The target is a DUF982 domain-containing protein from Pseudaminobacter manganicus.

Target sequence: MNRLQFFSSVRVSRGSGHPVEDIENVAEALAFLREWPVGRRGPVYRCAFNCCSAAMAMQMTAEEARKSFTGFARITGLLVDSGTPPLPVGREAKPGTLAH

Starting antibody Fv, numbered sequentially along each chain: VH: EVQLLESGGGLVQPGGSLRLSCAASGFTFDDFFMAWVRQAPGKGLEWVSLLLPIVDLTYYADSVKGRFTISRDNSKNTLFLQMNRLRVEDTAVYFCVRMVVNDDGTEQLWGRGTLVTVSS VL: DIQMTQSPSTLSASVGDRVTMTCRASQTIYKGLAWYQQKPGKAPKLLIYQASSLESGIPSRFSGSGSGTEFTLTISSLQPDDVATYYCQQSFDDFTFGLGTKVEIK

All structures and binding outcomes here are computational predictions, and none comes from an experiment.

## Round 1: heavy 52

Should I expect heavy L52F, in CDR-H2, to boost binding?

Result: Yes, a boost is predicted. Leu52 packs against the target's Cys47, while phenylalanine also reaches Pro43 and Val44 on the same helix. The broader ring probably covers this nonpolar patch more fully. L52F joins the baseline, the best design so far.

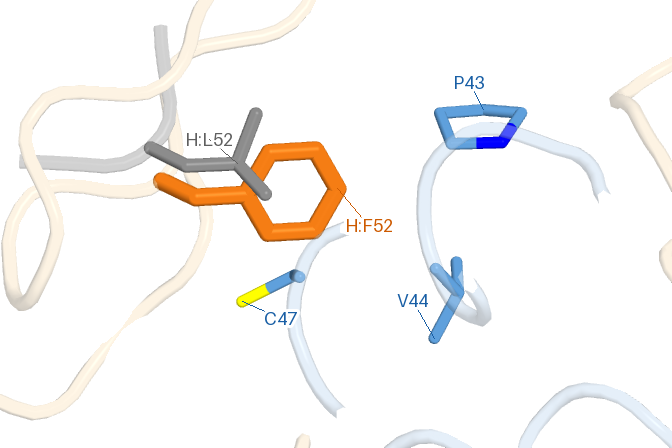
Heavy L52F, with the old side chain gray, the new one orange, and target Pro43, Val44 and Cys47 blue. Throughout, dashed lines are the polar contacts of just the one model drawn; the text follows the consensus of the predictions, so the two can differ.

## Round 2: heavy 59

How would you characterise the binding outcome of heavy Y59L, in CDR-H2?

Result: Predicted binding is severely impaired. Tyr59 rests against target Pro43 and Arg46 and hydrogen-bonds to the Pro43 backbone. Leucine has neither the flat ring nor the hydroxyl, which may matter here, though its complex cannot be modelled reliably. The baseline keeps tyrosine.

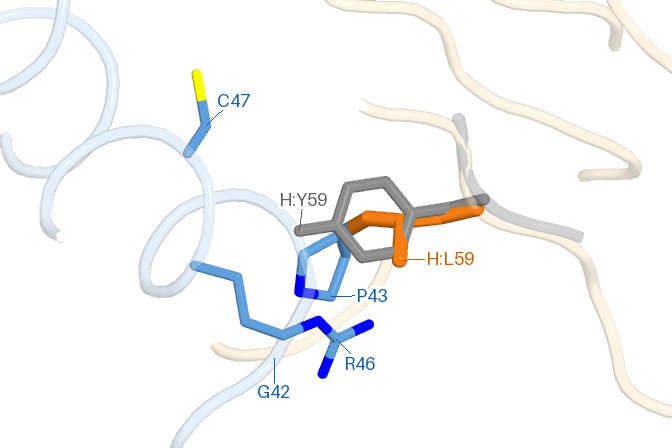
Heavy Y59L beside target Pro43 and Arg46.

## Round 3: light 95

Which direction does binding move with light F95N, in CDR-L3?

Result: Sharply downward, by prediction. Phe95 lies against the target's Pro43, Val44 and Ile75, whereas the asparagine variant finds no convincing placement. This hydrophobic cluster seems to need a large nonpolar partner. Phe95 stays.

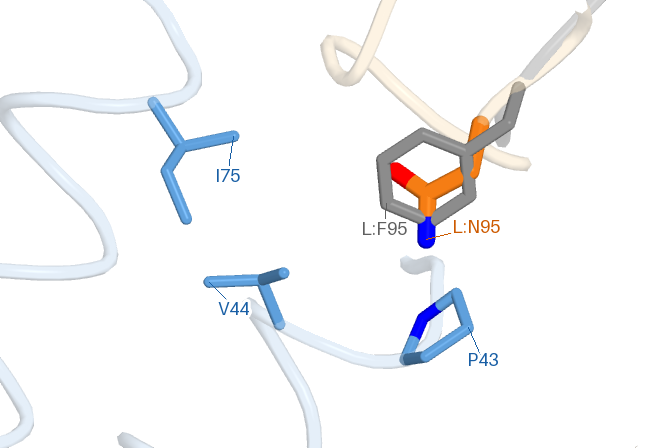
Light F95N with target Pro43, Val44 and Ile75.

## Round 4: light 30

Would light Y30T, in CDR-L1, hurt how this binder sticks to the target?

Result: No, it is predicted to help. Tyr30 leans on target Arg14, while threonine instead hydrogen-bonds to the backbone of target Thr76. Heavy Ile54, Val55 and Asn102 also gain contacts with target Met60, Asn50 and Lys67, respectively. The smaller side chain may let the whole Fv settle more snugly. Y30T is carried forward.

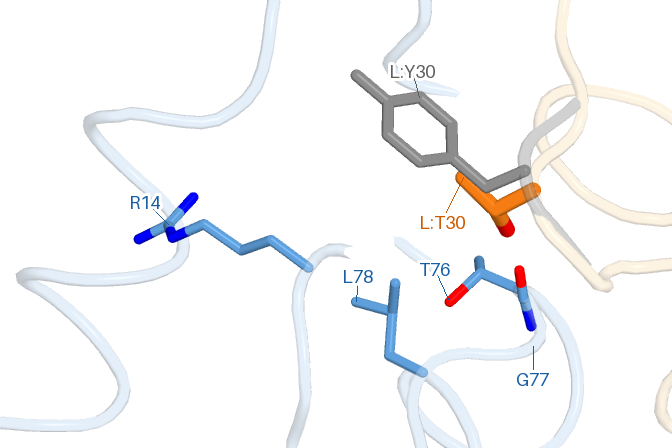
Light Y30T near target Arg14 and Thr76.

## Round 5: heavy 59

Should I expect heavy Y59R to boost binding?

Result: No, expect a steep decline in predicted binding. Tyr59 packs against target Pro43 and Arg46. Arginine keeps the proline contact but brings a positive charge close to Arg46, where repulsion is likely. With leucine also faring badly, an uncharged aromatic looks best suited, and Tyr59 remains.

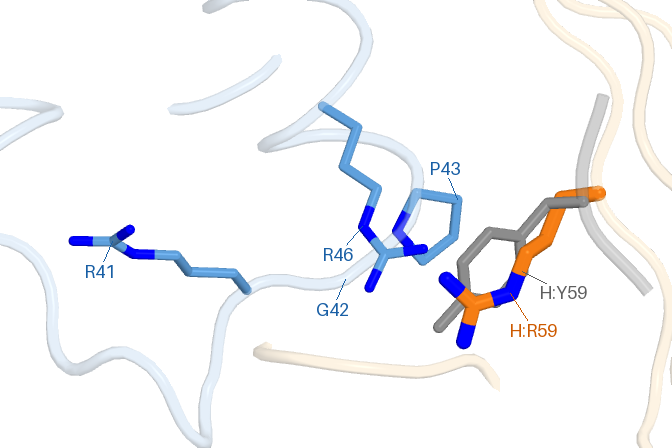
Heavy Y59R beside target Pro43 and Arg46.

## Round 6: light 91

How would you characterise the binding outcome of light S91D, in CDR-L3?

Result: Binding is predicted to be greatly impaired. Ser91 touches target Ile75 and hydrogen-bonds to its backbone. Aspartate normally cannot donate a side-chain hydrogen bond and would put a charge beside a hydrophobic residue. That explanation is tentative, since the variant has no trustworthy modelled pose. Ser91 is kept.

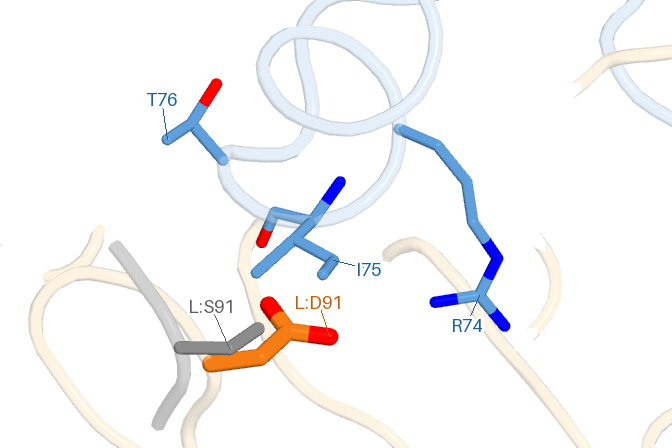
Light S91D with target Arg74, Ile75 and Thr76.

## Round 7: light 93

Which direction does binding move with light D93W, in CDR-L3?

Result: The prediction falls a long way. Asp93 packs against target Arg40 and forms a salt bridge with it, but tryptophan preserves only the packing. The heavy-chain contacts gained in round 4 also disappear, though heavy Phe52 picks up target Ser68 and heavy Val55 reaches target Met60. Losing the charge pair is the likely main cost. The baseline is unchanged.

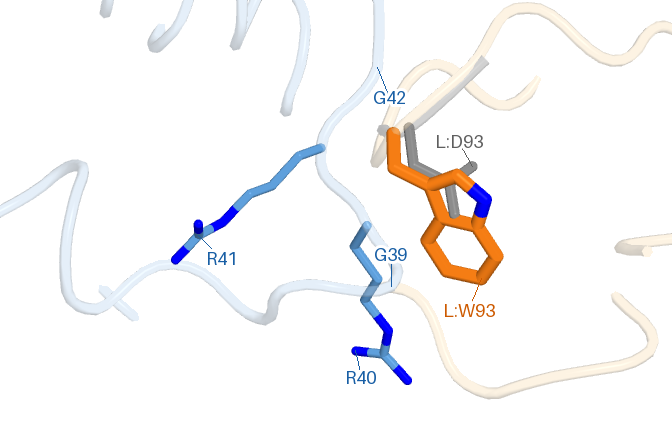
Light D93W near target Gly39 and Arg40.

## Round 8: light 95

Would light F95V hurt how this binder sticks to the target?

Result: Yes, it is predicted to hurt badly. In this baseline Phe95 contacts target Val44 and Ile75. With valine, as with asparagine, no dependable complex emerges. Being hydrophobic is apparently not enough without the ring's size and reach. Phe95 stays.

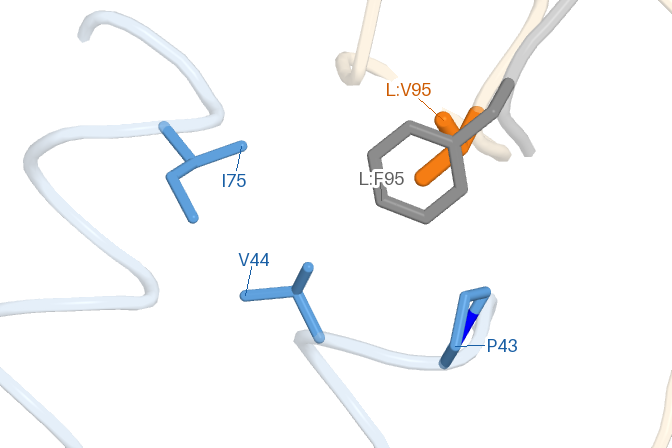
Light F95V with target Pro43, Val44 and Ile75.

## Round 9: heavy 102

Should I expect heavy N102D, in CDR-H3, to boost binding?

Result: Yes, the prediction improves. Both residues hydrogen-bond through their backbone to target Arg74, but aspartate gives up asparagine's contact with target Lys67. Heavy Phe33 and Asp103 also lose touch with target Cys47 and Thr70, respectively. These contacts do not explain the gain, although a negative charge may suit the basic surroundings. N102D enters the baseline.

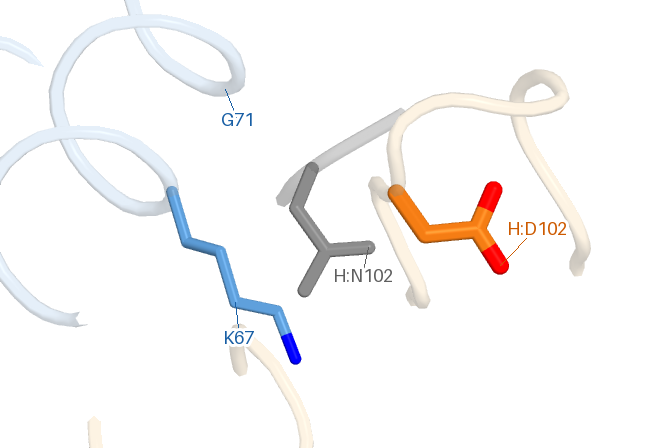
Heavy N102D near target Lys67 and Gly71.

## Round 10: heavy 55

How would you characterise the binding outcome of heavy V55K, in CDR-H2?

Result: Predicted binding is impaired. Val55 nestles against target Cys47, Asn50 and Cys51, while lysine touches only Met60. Heavy Phe33 and Tyr59 pick up Cys47, and Tyr59 hydrogen-bonds to Asn50, apparently without making up the loss. A compact nonpolar residue probably fits this helix face better than a long charged one. Val55 is retained.

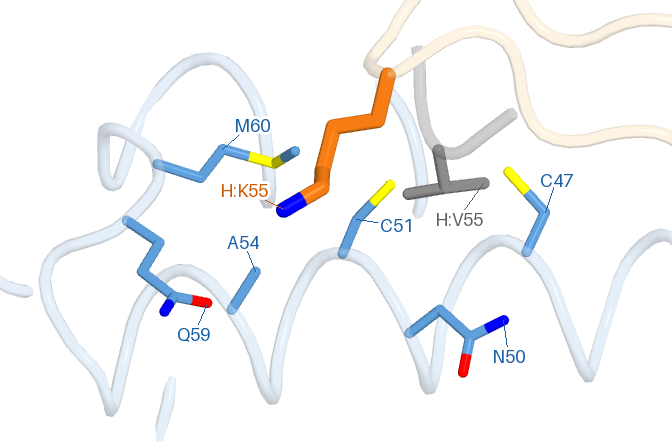
Heavy V55K with target Cys47, Asn50, Cys51 and Met60.

## Round 11: light 93

Which direction does binding move with light D93W, now that the baseline includes heavy N102D?

Result: Far downward again, as modelled. Tryptophan touches target Gly39 and Arg40 but forfeits Asp93's salt bridge. Light Thr28 loses its hydrogen bond to Arg40, and heavy Val55 slips off target Cys47 and Asn50. New contacts, including a salt bridge from heavy Asp31 to target Lys67, do not compensate. The repeat suggests that Arg40 needs its acidic partner, and Asp93 stays.

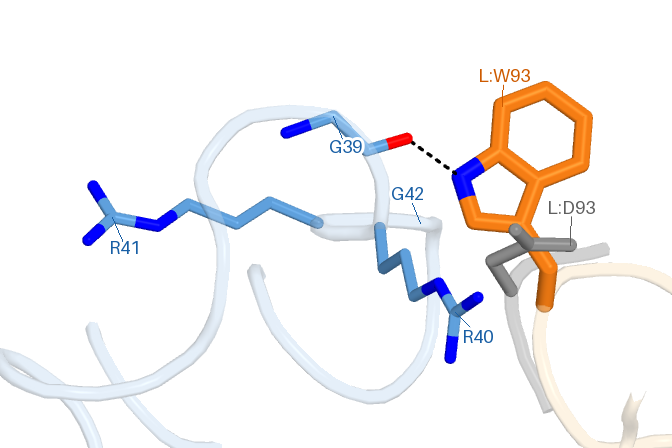
Light D93W beside target Gly39, Arg40 and Gly42.

## Round 12: heavy 106

Would heavy T106I, in CDR-H3, hurt how this binder sticks to the target?

Result: No, it is actually expected to help. Thr106 only grazes target Arg74, whereas isoleucine packs against it, plausibly along the arginine's nonpolar stem. Light Gln50 trades its contact with target Gly77 for a hydrogen bond to Arg74. Light Gln27 and the light Asp93 backbone gain hydrogen bonds to target Arg40 and Gly42, respectively, so the benefit may be spread across the interface. T106I joins the baseline.

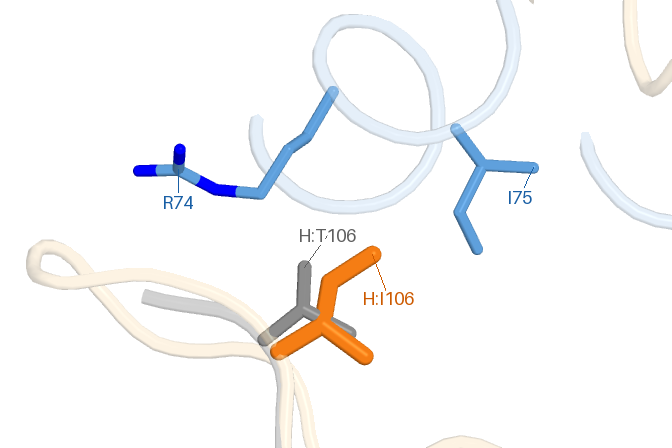
Heavy T106I with target Arg74 and Ile75.

## Round 13: heavy 99

Should I expect heavy M99V, in CDR-H3, to boost binding?

Result: No, expect essentially no change in the prediction. Met99 contacts target Ile75, while the shorter valine makes no lasting contact. Heavy Val101 takes up packing against Ile75, which may offset the loss. The baseline keeps Met99.

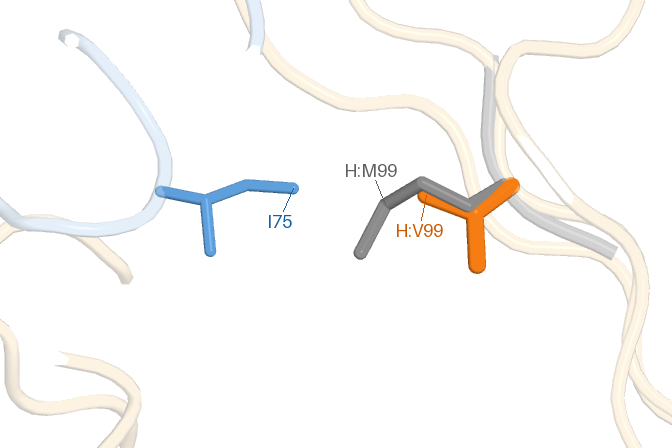
Heavy M99V near target Ile75.

## Round 14: heavy 104

How would you characterise the binding outcome of heavy D104E, in CDR-H3?

Result: Predicted binding is about the same. Both acids merely brush target Arg74, so the extra length seems to offer little. Heavy Val55 and Val101 gain contacts with target Met60 and Ile75, respectively, while light Thr30 loses a hydrogen bond to the target's Gly77 backbone. Asp104 remains.

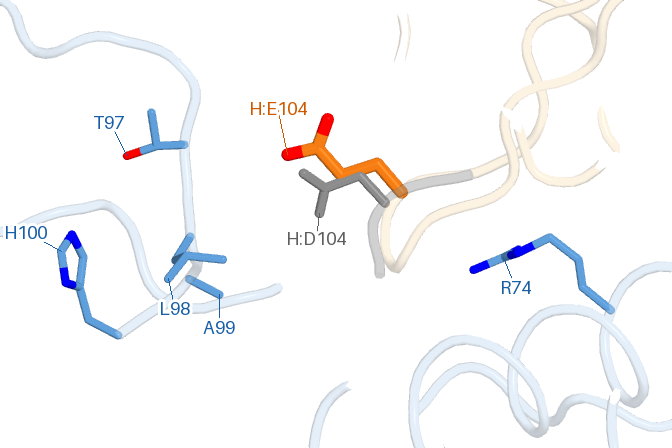
Heavy D104E near target Arg74.

## Round 15: heavy 32

Which direction does binding move with heavy F32A, in CDR-H1?

Result: Nowhere much; the prediction stays about flat. Phe32 packs against target Val44, Cys47, Gly71 and Ile75, and alanine holds none of them steadily. Heavy Ile54 also loses target Glu64. Heavy Val101 gains Ile75, but the contacts do not really explain why removing the ring costs so little. Phe32 is kept.

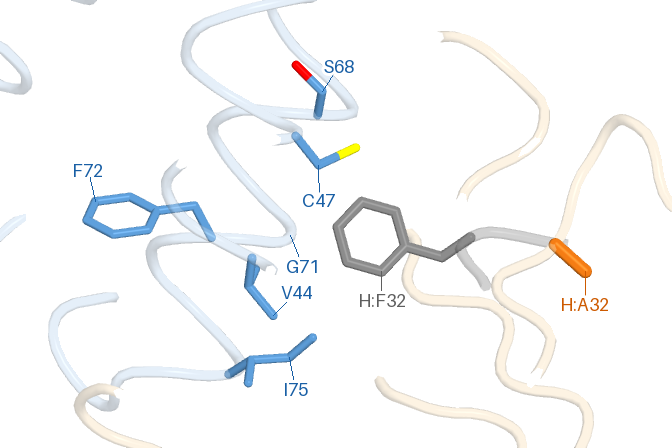
Heavy F32A with target Val44, Cys47, Gly71 and Ile75.

## Round 16: light 94

Would light D94F, in CDR-L3, hurt how this binder sticks to the target?

Result: No, likely no real effect on predicted binding. Asp94 hardly reaches target Pro43, while phenylalanine packs against both Gly42 and Pro43. However, the backbone hydrogen bond between light Asp93 and target Gly42 is lost, and the changes may cancel. The mutation is not adopted.

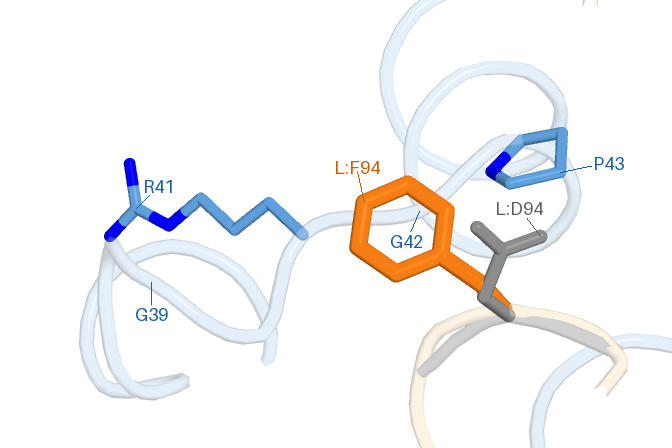
Light D94F beside target Gly42 and Pro43.

## What the predictions favor

The best design is the round 12 baseline, carrying heavy L52F+N102D+T106I and light Y30T. It is predicted to bind far better than the starting Fv, with a confidently modelled interface.

Final sequence: VH: EVQLLESGGGLVQPGGSLRLSCAASGFTFDDFFMAWVRQAPGKGLEWVSLLFPIVDLTYYADSVKGRFTISRDNSKNTLFLQMNRLRVEDTAVYFCVRMVVDDDGIEQLWGRGTLVTVSS VL: DIQMTQSPSTLSASVGDRVTMTCRASQTITKGLAWYQQKPGKAPKLLIYQASSLESGIPSRFSGSGSGTEFTLTISSLQPDDVATYYCQQSFDDFTFGLGTKVEIK

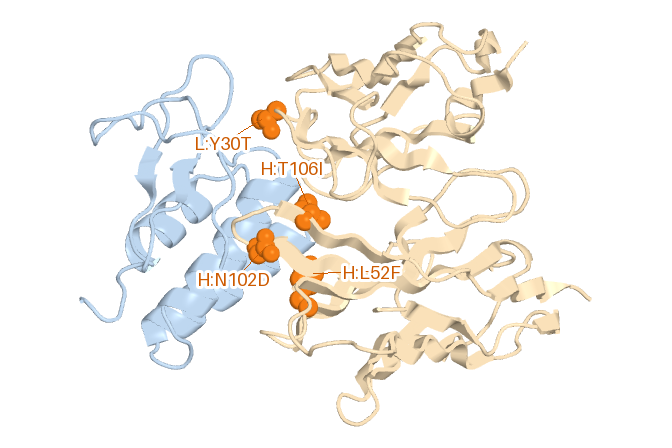
The final complex, with the target pale blue, the binder pale orange and side chains that differ from the start as orange spheres.

The predictions favor aromatic rings over the target's Pro43, Val44, Cys47 and Ile75, supplied by heavy Phe52, heavy Tyr59 and light Phe95. Beside them, compact, nonpolar heavy Val55 suits the helix face at target Cys47, Asn50 and Cys51.

Along the target backbone from Ile75 to Gly77, small hydrogen-bond donors are preferred, namely light Ser91 and Thr30. Target Arg40 favors an acid at light 93, and target Arg74 favors hydrophobic packing from heavy Ile106. Aspartate is preferred over asparagine at heavy 102, for less certain reasons.

The changes predicted to be costly are replacing the rings at heavy 59 or light 95 with non-aromatic residues, placing positive charge at heavy 55 or 59, putting an acid at light 91, and trading the Arg40 salt bridge for bulk. Heavy 32, 99 and 104 and light 94 each tolerate the one substitution tried, so a visible contact is not always one that the predicted binding depends on.